Fitting a helical binder to a response regulator domain

How do you grip a surface where greasy side chains and charged ones sit side by side? Covering the first kind is rewarding, but stripping water from the second is costly unless the binder offers a polar partner. That is the problem posed by our target, a response regulatory domain-containing protein from the Parcubacteria group.

Here is the target: MKAFIIEDERMLLTALTAEFKKRGWEVVSAADGAEALALIRRRFQAHVVVLDLVLPKVDGFEVLRVLKGDPLLRKIPVVVLTNLSDETTIAAIVTAGGTDYMVKADYSLKETVGKIIEIAQRPKLNGEIKSQKPK

And here is the starting binder, a helical protein of 75 residues: SRVVRRYLRSREFRRLMRVVMRALAGMSPREQRRTLRRLIRVYRRFAGRAGGESARRYRAVARIFERMLREVERQ

Computed backbone of the complex, before any changes:
């Protein structure tokens, strides 16, 4: 199983990566939106995307838009992990196709990764994960 | 409450509704129901974690989405 983590805060990215690897997951990461888009164009493969909306260079909404605009990539669940929680931002994310929305301050590292893995492994009974099959 | 009534008349709330209504207009009724259920769940979760004004706003928004879901379900 592979996670694509897009997060500019170096210590958080390192901690998330270590926790995913501890659970047997592979990690590809990007520290800004431009790096993220470059990796997306290079035929990356992931079972879940972890996306911060506040990123240098290219913002996370642009990355989300690209992921959900591509018919092949839109099947990959995207968990938004951010400090933003205003009412309009939440609506914009959910309607744009974000699979789930997590506020960084609400979860421990272990809880965060555990919930993301749970989302990535949701059974076919969940409509948005139903179309994604292991290869 | 007065905070909720002020918010529901605000530019911020009108912008929120514009975002939601535009997105829903491009969806089938089945997709609309799914999206509204997700919106309700997310806003209720945020209301449960927030305090004061934010919690009241999240609950008010969730109630609006609940009414919208009932309307879509009648169709």
């Amino acid at each position: 199983m592979k996670a694509f983590i897009i997060e500019d805060e170096r210590m958080l990215l390192t901690a998330l990566t270590a926790e995913f690897k501890k659970r047997g997951w592979e990690v590809v990461s990007a520290a800004d939106g431009a790096e993220a888009l470059a990796l997306i164009r290079r035929r990356f493969q992931a079972h879940v995307v972890v996306l911060d909306l506040v990123l240098p260079k290219v913002d996370g909404f642009e990355v989300l838009r690209v992921l959900k605009g591509d018919p092949l990539l839109r099947k990959i669940p995207v968990v938004v992990l951010t400090n933003l929680s205003d009412e309009t931002t939440i609506a914009a994310i959910v309607t744009a196709g974000g699979t789930d929305y997590m506020v960084k301050a609400d979860y421990s590292l272990k809880e965060t990764v555990g919930k993301i893995i749970e989302i990535a492994q949701r059974p076919k009974l969940n409509g948005e994960i139903k179309s994604q099959k292991p290869k | 409450s007065r905070v909720v009534r002020r918010y529901l008349r605000s530019r911020e709330f009108r912008r929120l509704m514009r975002v939601v209504m535009r997105a829903l207009a491009g969806m089938s009724p089945r997709e609309q129901r799914r999206t509204l259920r997700r919106l309700i769940r997310v806003y209720r979760r945020f209301a449960g974690r927030a305090g004061g004004e934010s919690a009241r706003r999240y609950r008010a928004v969730a109630r609006i989405f609940e009414r919208m879901l009932r309307e879509v379900e009648r169709q």

Every structure and outcome here comes from a structural model, so treat them as plausible predictions that nobody has measured.

The binder's second helix lies against the target helix running from Glu87 to Thr95. Its third helix covers the target's Ile90 and Val94 and reaches the strand bearing Asp100, Tyr101 and Val103. From the fourth, Tyr58 hydrogen-bonds to the backbone of the target's Ser85. Each trial changes the binder, starting from the best design so far, which I call the incumbent.

We begin with Y7E, R38Q and R45K, which the model suggests leave affinity lower than before. The binder's Tyr7 rests on the target's Glu87, so glutamate there could bring like charges together. Arg38 lies on the target's Val94, and Arg45 forms a salt bridge with its Asp100. The variant has no reliable placement, so I can't say which change matters.

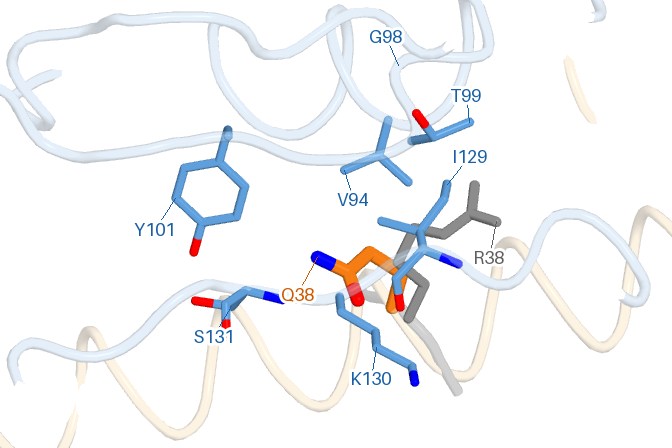
R38Q near the target's Val94, Thr99 and Tyr101, with the old side chain gray, the new one orange and target residues blue. Here and below, any dashes link polar atoms that lie close in one sampled model; a bond that most other predictions lack is treated as absent in the text.

Trial 2 brings R38Y and R49M. Predicted verdict: a large loss. The binder's Arg49 pairs with the target's Asp106 and hydrogen-bonds to its Tyr107, and methionine can replace neither interaction. That may be why no convincing complex forms, though a rigid ring beside the target's Val94 could also contribute.

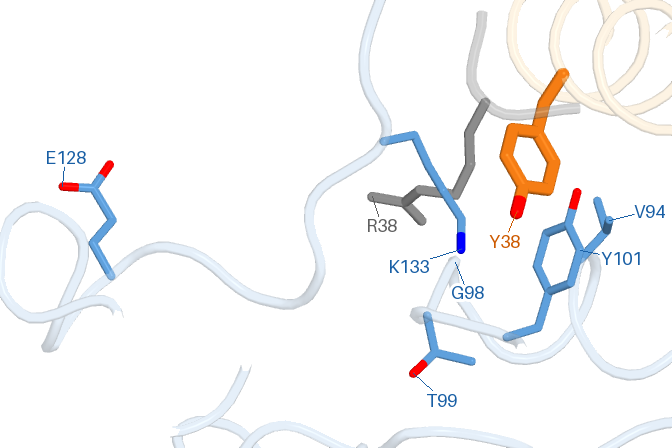
R38Y beside the target's Val94, Gly98 and Tyr101.

Against the incumbent, the variant with L16T, R45H and R57E loses on predicted affinity, and its position is uncertain. Threonine offers less surface than the binder's Leu16 to the target's Glu87 and Thr88. Histidine is shorter than Arg45 and mostly uncharged, and position 57, which only grazes that same Glu87, turns acidic.

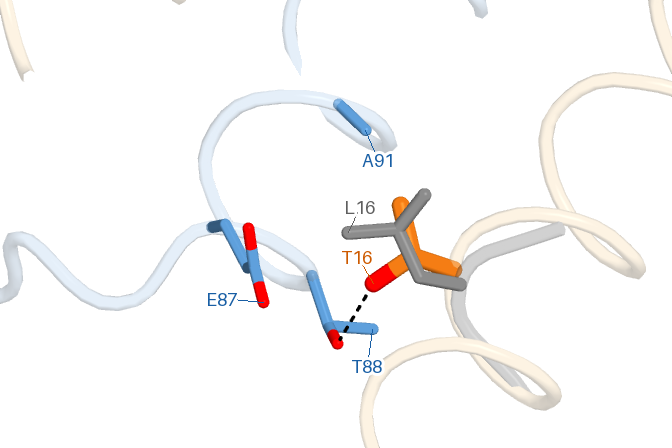
L16T facing the target's Glu87, Thr88 and Ala91.

If I had to sum up the prediction for R38I, V42I and R57K, it'd be much worse. The binder's Arg38 and Val42 both touch the target's Val94, so two isoleucines might crowd it, while position 57 keeps its charge. With no dependable pose to inspect, crowding is only a guess.

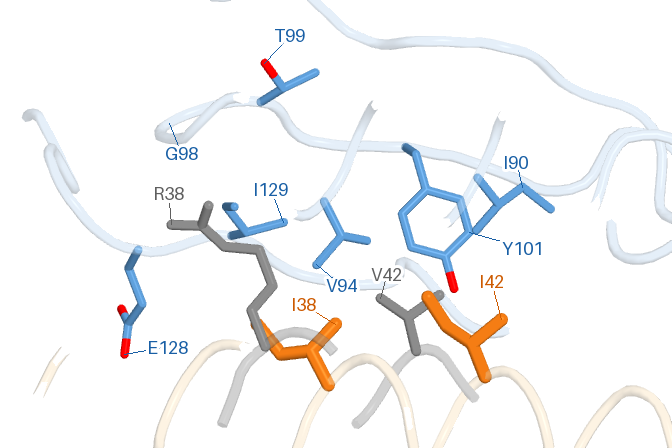
R38I and V42I around the target's Ile90, Val94 and Tyr101.

The pair L16K and F46Y is likely to be very detrimental to binding, and the model cannot place this variant securely. The binder's Phe46 sits on the target's Ile90, Tyr101 and Val103, where an added hydroxyl may be hard to satisfy. Lysine at 16 could in principle pair with the target's Glu87, but gives up leucine's compact packing surface.

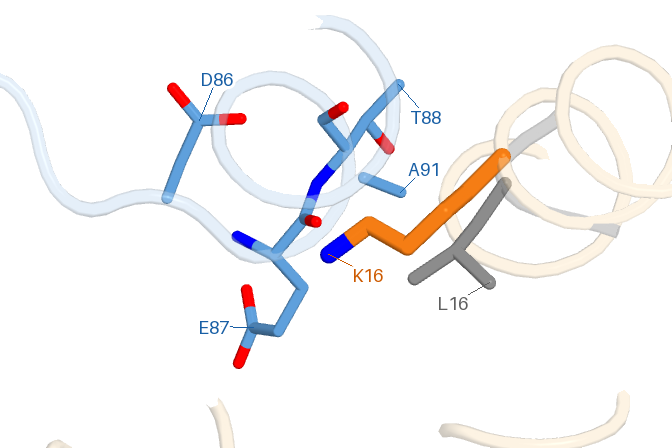
L16K near the target's Glu87, Thr88 and Ala91, with the variant laid onto the earlier design's pose.

With L16W, Y43F and F46V, the model puts affinity far lower than before. Position 16 grows much bulkier, and valine probably falls short of the patch that Phe46 covers. The binder's Tyr43 also loses the hydroxyl that bonds to the target's backbone at Glu87 and Ala91. No trustworthy pose emerges to separate these effects.

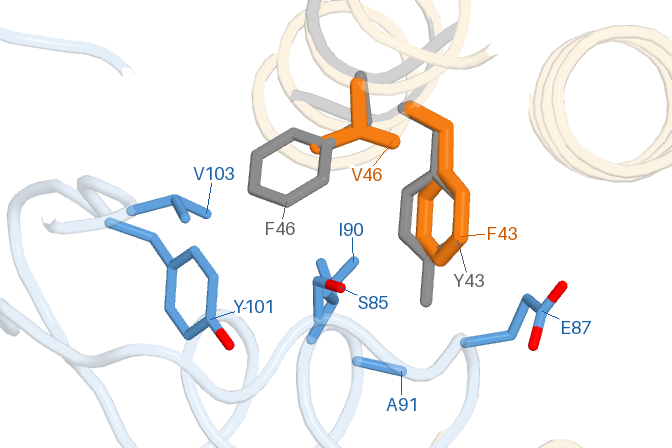
Y43F and F46V near the target's Glu87, Ile90, Tyr101 and Val103, with the variant superposed on the earlier pose.

Trial 7 pairs V19T with A62T. Predicted verdict: a large gain. The binder's Thr19 touches the target's Ala92 just as valine does, and position 62 makes no lasting contact either way. Elsewhere, the binder's Arg49 gains a hydrogen bond to the backbone of the target's Asp106, while Tyr7 leaves the target's Glu87. These contacts hardly explain so big an effect. Both threonines carry forward in the new incumbent.

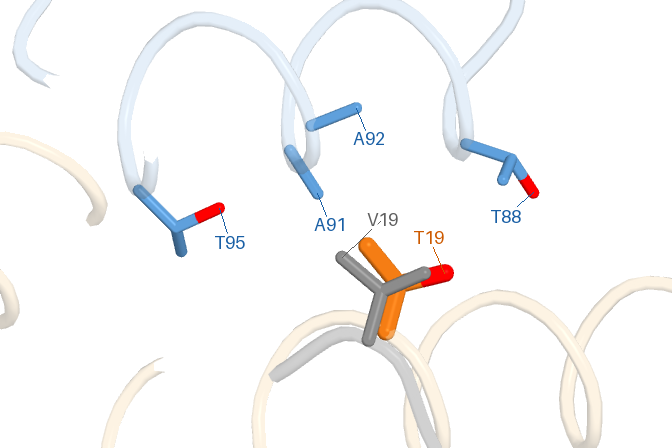
V19T beside the target's Thr88, Ala91, Ala92 and Thr95.

Against this incumbent, V20Q with E73A loses heavily on predicted affinity. The binder's Val20 only brushes the target's Ala91 and Thr95, and Glu73 has no regular contact. A longer, polar glutamine might disturb the binder's own packing, but the complex is too uncertain to tell.

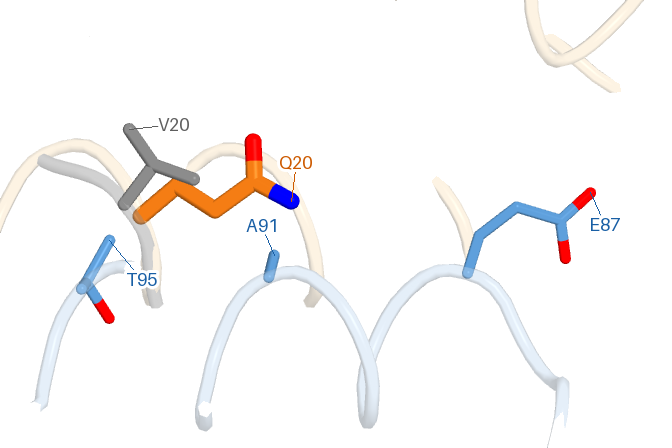
V20Q near the target's Ala91 and Thr95, with the variant overlaid on the earlier pose.

For R15Q, R38N and R41V, my summary of the prediction is far worse, with no settled pose. The binder's Arg15 lies against the target's Thr88, and Arg38 against its Val94 and Thr99. Shorter amides may lose that packing. Removing Arg41 should ease repulsion from the target's Arg122, but any such benefit is outweighed.

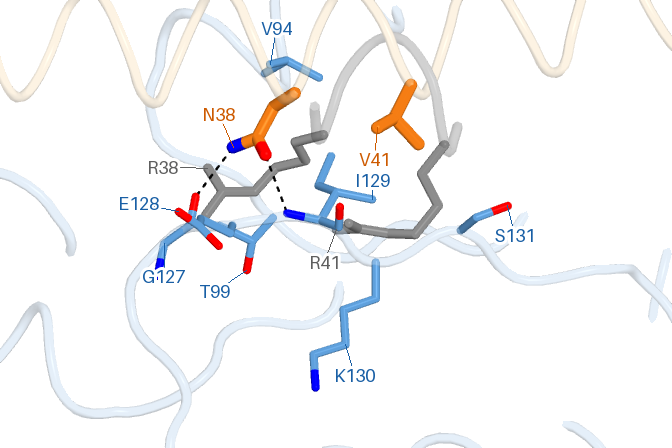
R38N and R41V near the target's Val94, Thr99 and Glu128.

Together, R15K, Y43F and V61S are likely to be beneficial for binding. The binder's Lys15 keeps the contact with the target's Thr88, and position 61 stays off the interface. Phe43 still covers the target's Glu87 and Ile90, though the tyrosine's backbone hydrogen bonds and its contact with Ala91 are gone. So that hydroxyl seems dispensable, and Y43F alone need not explain trial 6. The contacts don't reveal the source of the gain, and all three changes join the incumbent.

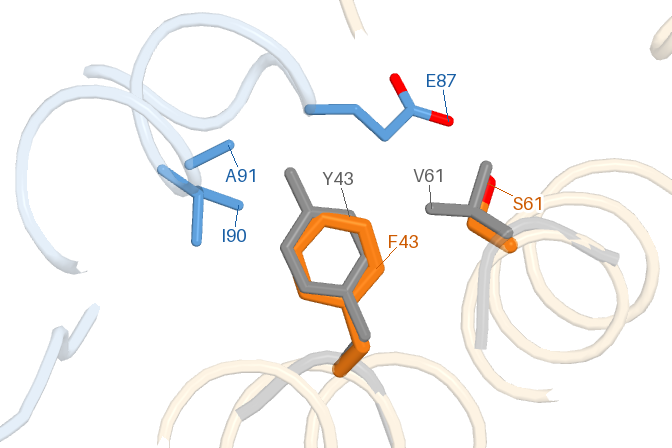
Y43F and V61S, shown with the target's Glu87, Ile90 and Ala91.

The model suggests that E12D, F43Q and R57F leave affinity much lower, without a credible pose. The binder's Glu12 scarcely reaches the target's Thr88, so I suspect the other two changes. Glutamine removes the ring from the target's Glu87 and Ile90, and phenylalanine cannot make the salt bridge that Arg57 now forms with that glutamate.

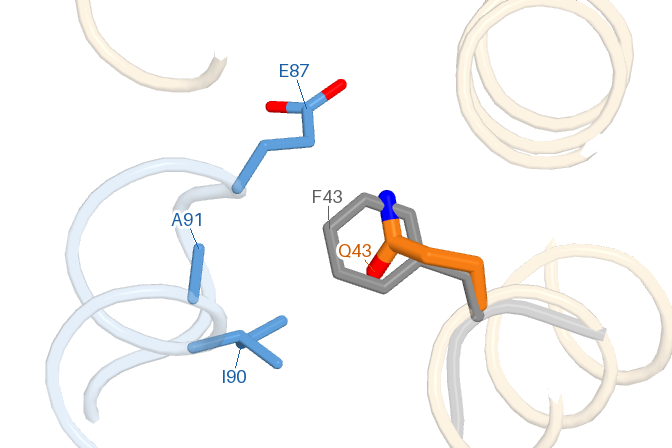
F43Q near the target's Glu87, Ile90 and Ala91, with the variant laid onto the earlier pose.

Next come R38M and F46H. Predicted verdict: a heavy loss. The binder's Met38 packs against the target's Val94, which arginine by now only skims. His46 keeps contact with the target's Ile90 and Tyr101, even hydrogen-bonding to the latter, but loses Val103. The binder shifts, and its Arg45 lets go of the target's Asp100 and Tyr101 backbone. Perhaps a polar ring suits this greasy patch poorly, despite the new bond.

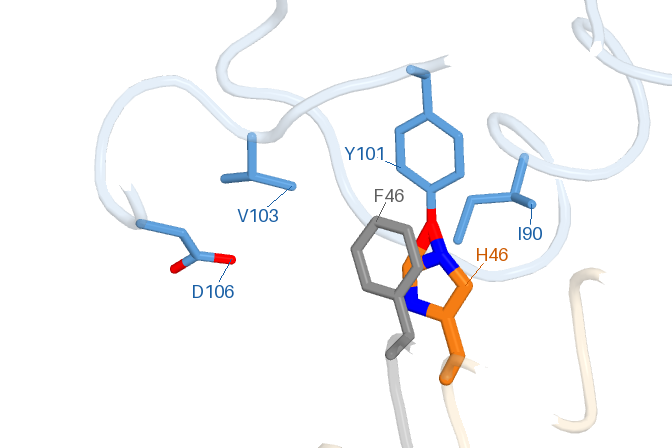
F46H among the target's Ile90, Tyr101, Val103 and Asp106.

Against the incumbent, L16F with S54R wins on predicted affinity. The binder's Leu16 touches only the target's Glu87 at this stage, whereas phenylalanine spreads across Glu87, Thr88 and Ala91. Arg54 hydrogen-bonds to the target's Ser85, where serine had no steady partner. Either could help, apparently enough to offset the binder's Glu12 moving close to the target's Glu87. We keep both.

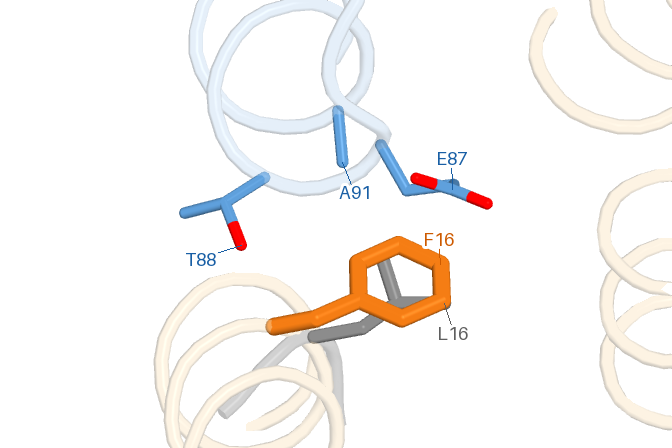
L16F against the target's Glu87, Thr88 and Ala91.

If I had to sum up F16L, F43W and R57H, I'd say much worse, as modelled. Leucine gives back the broad packing of the binder's Phe16, although a backbone hydrogen bond to the target's Thr88 appears. Trp43 adds a hydrogen bond to the target's Glu87 and reaches Ala91, but His57 loses the salt bridge. The binder's Phe46 also leaves the target's Val103, and Tyr58 loses its bond to Ser85, so the bigger ring may be displacing its neighbors.

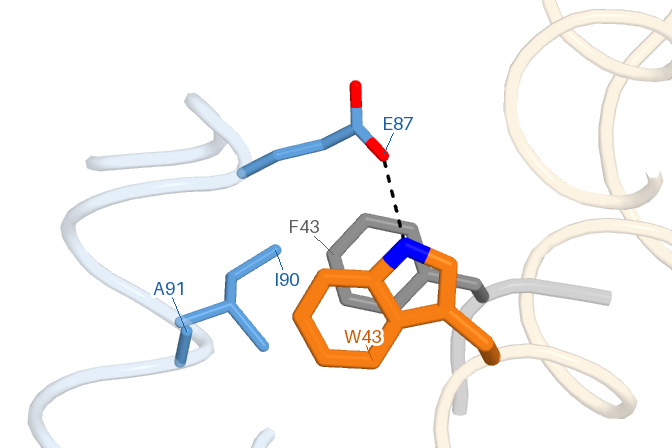
F43W beside the target's Glu87, Ile90 and Ala91.

T35E with R57S is likely to be strongly detrimental to binding, and yields no well-defined complex. The binder's Thr35 rests on the target's Thr95, where glutamate would bring a charge with no obvious partner. Serine at 57 again removes the salt bridge to the target's Glu87.

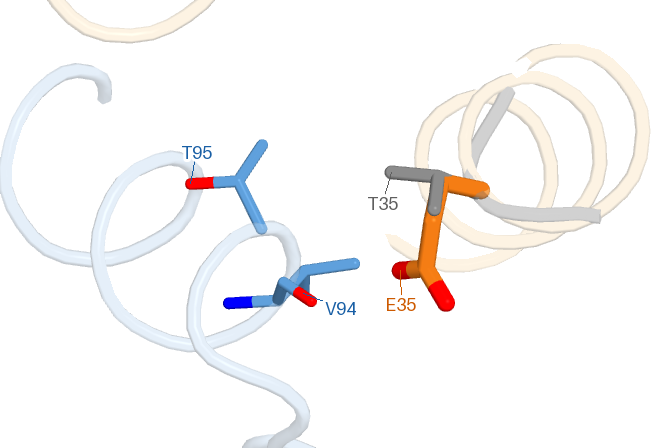
T35E near the target's Val94 and Thr95, with the variant superposed on the earlier pose.

For R45M and R57Y, the model again puts affinity far below the incumbent's. The binder's Arg45 engages the target's Asp100, Tyr101 backbone and Tyr107, while methionine holds on to nothing. Tyr57 merely grazes the target's Glu87, and the binder's Arg41 loses a hydrogen bond to the target's Thr99 backbone. New packing of the binder's Val42 on the target's Val94 does not appear to compensate. Two salt bridges go at once, so neither can take the blame alone.

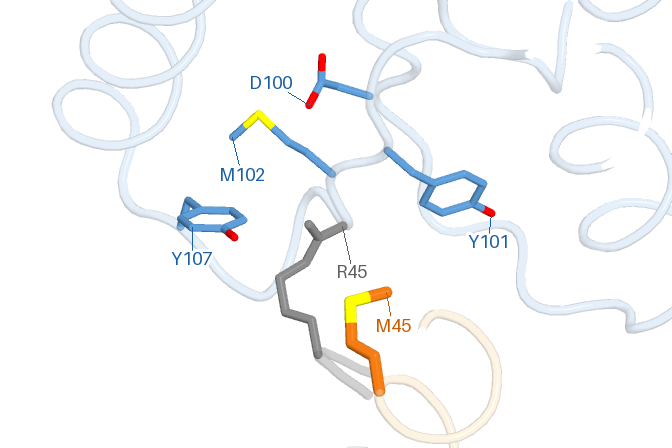
R45M near the target's Asp100, Tyr101 and Tyr107.

Trial 17 combines K15E, L39F and R57Y. Predicted verdict: a large loss, with the binder's placement unresolved. Position 15, on the target's Thr88, turns negative near an already acidic stretch. Phenylalanine may be too bulky where the binder's Leu39 meets the target's Ala91 and Val94, and position 57 once more cannot form its salt bridge.

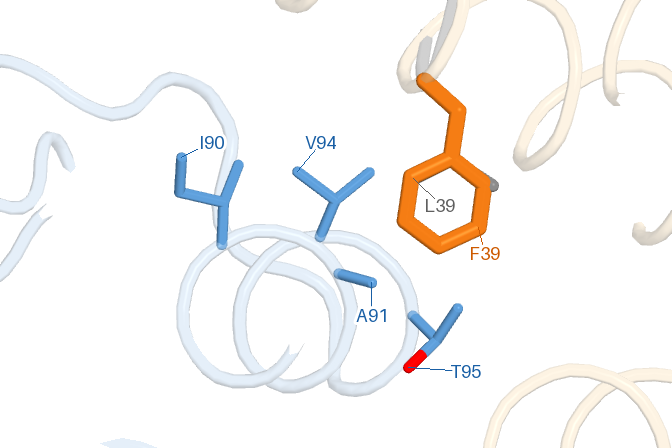
L39F near the target's Ala91 and Val94, with the variant overlaid on the earlier pose.

Against the incumbent, R34K, R45N and F46L win on predicted affinity. This is surprising, because the binder's Lys34 drops a salt bridge to the target's Glu128, and Asn45 only skims its Asp100 and Lys115. Leu46 keeps the target's Ile90 and Tyr101 but not Val103. In exchange, the binder's Thr19 reaches the target's Thr88, Val42 meets Val94, and Arg49 pairs with Glu111. The binder may simply seat better. Arg45 evidently isn't essential here, which points suspicion in trial 16 toward position 57. All three changes are kept.

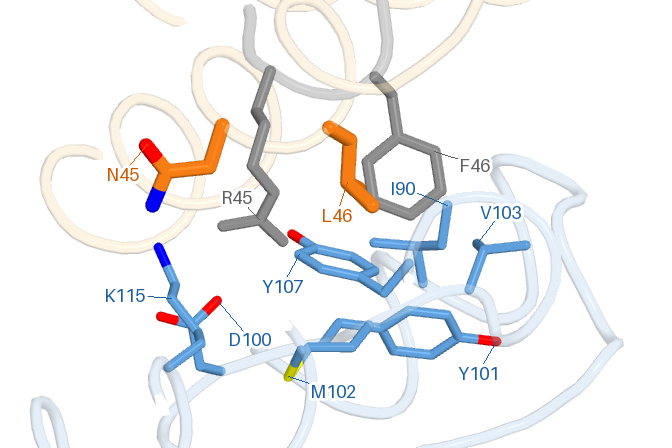
R45N and F46L near the target's Ile90, Asp100, Tyr101, Val103 and Lys115.

That design is the best overall. Its interface is modelled with confidence, and it is predicted to bind far better than the start. It carries R15K, L16F, V19T, R34K, Y43F, R45N, F46L, S54R, V61S and A62T.

Its sequence is: SRVVRRYLRSREFRKFMRTVMRALAGMSPREQRKTLRRLIRVFRNLAGRAGGERARRYRASTRIFERMLREVERQ

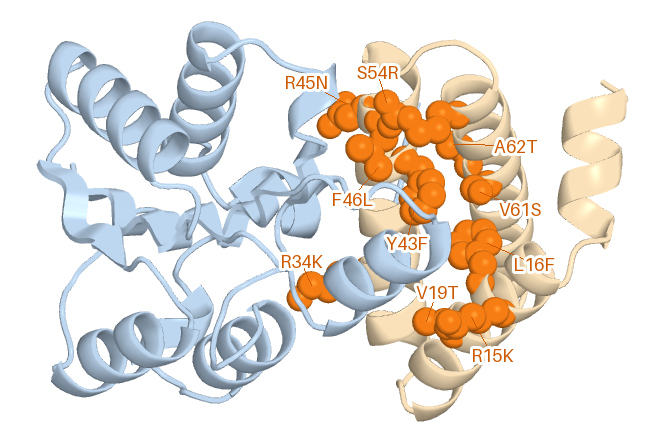
The whole final complex, with the target pale blue, the binder pale orange and side chains that differ from the start as orange spheres.

So what does this target want? The predictions favor nonpolar cover along its exposed helix. The binder supplies Phe16 over the target's Glu87, Thr88 and Ala91, Phe43 over Glu87 and Ile90, and Leu39 and Val42 against Val94. Binder position 46 does best with leucine or phenylalanine on the target's Ile90 and Tyr101. Small side chains at binder positions 19, 23 and 35 meet the target's Ala92 and Thr95, and Tyr58 bonds to its Ser85 backbone.

Around that center, the predictions favor long, positive side chains. The binder's Arg57 pairs with the target's Glu87, Arg49 with Glu111, Arg54 with Asp106 and Arg41 with Asp100. Every variant that replaces Arg38 or Arg57 fares worse, whereas Arg45 can be given up.

The predictions discourage new acids facing the target's helix, polar replacements for the ring at binder position 43 or the hydrophobe at 46, and extra bulk at 39 or 43. Since no change is tested alone, each of these preferences remains an inference from changes made together.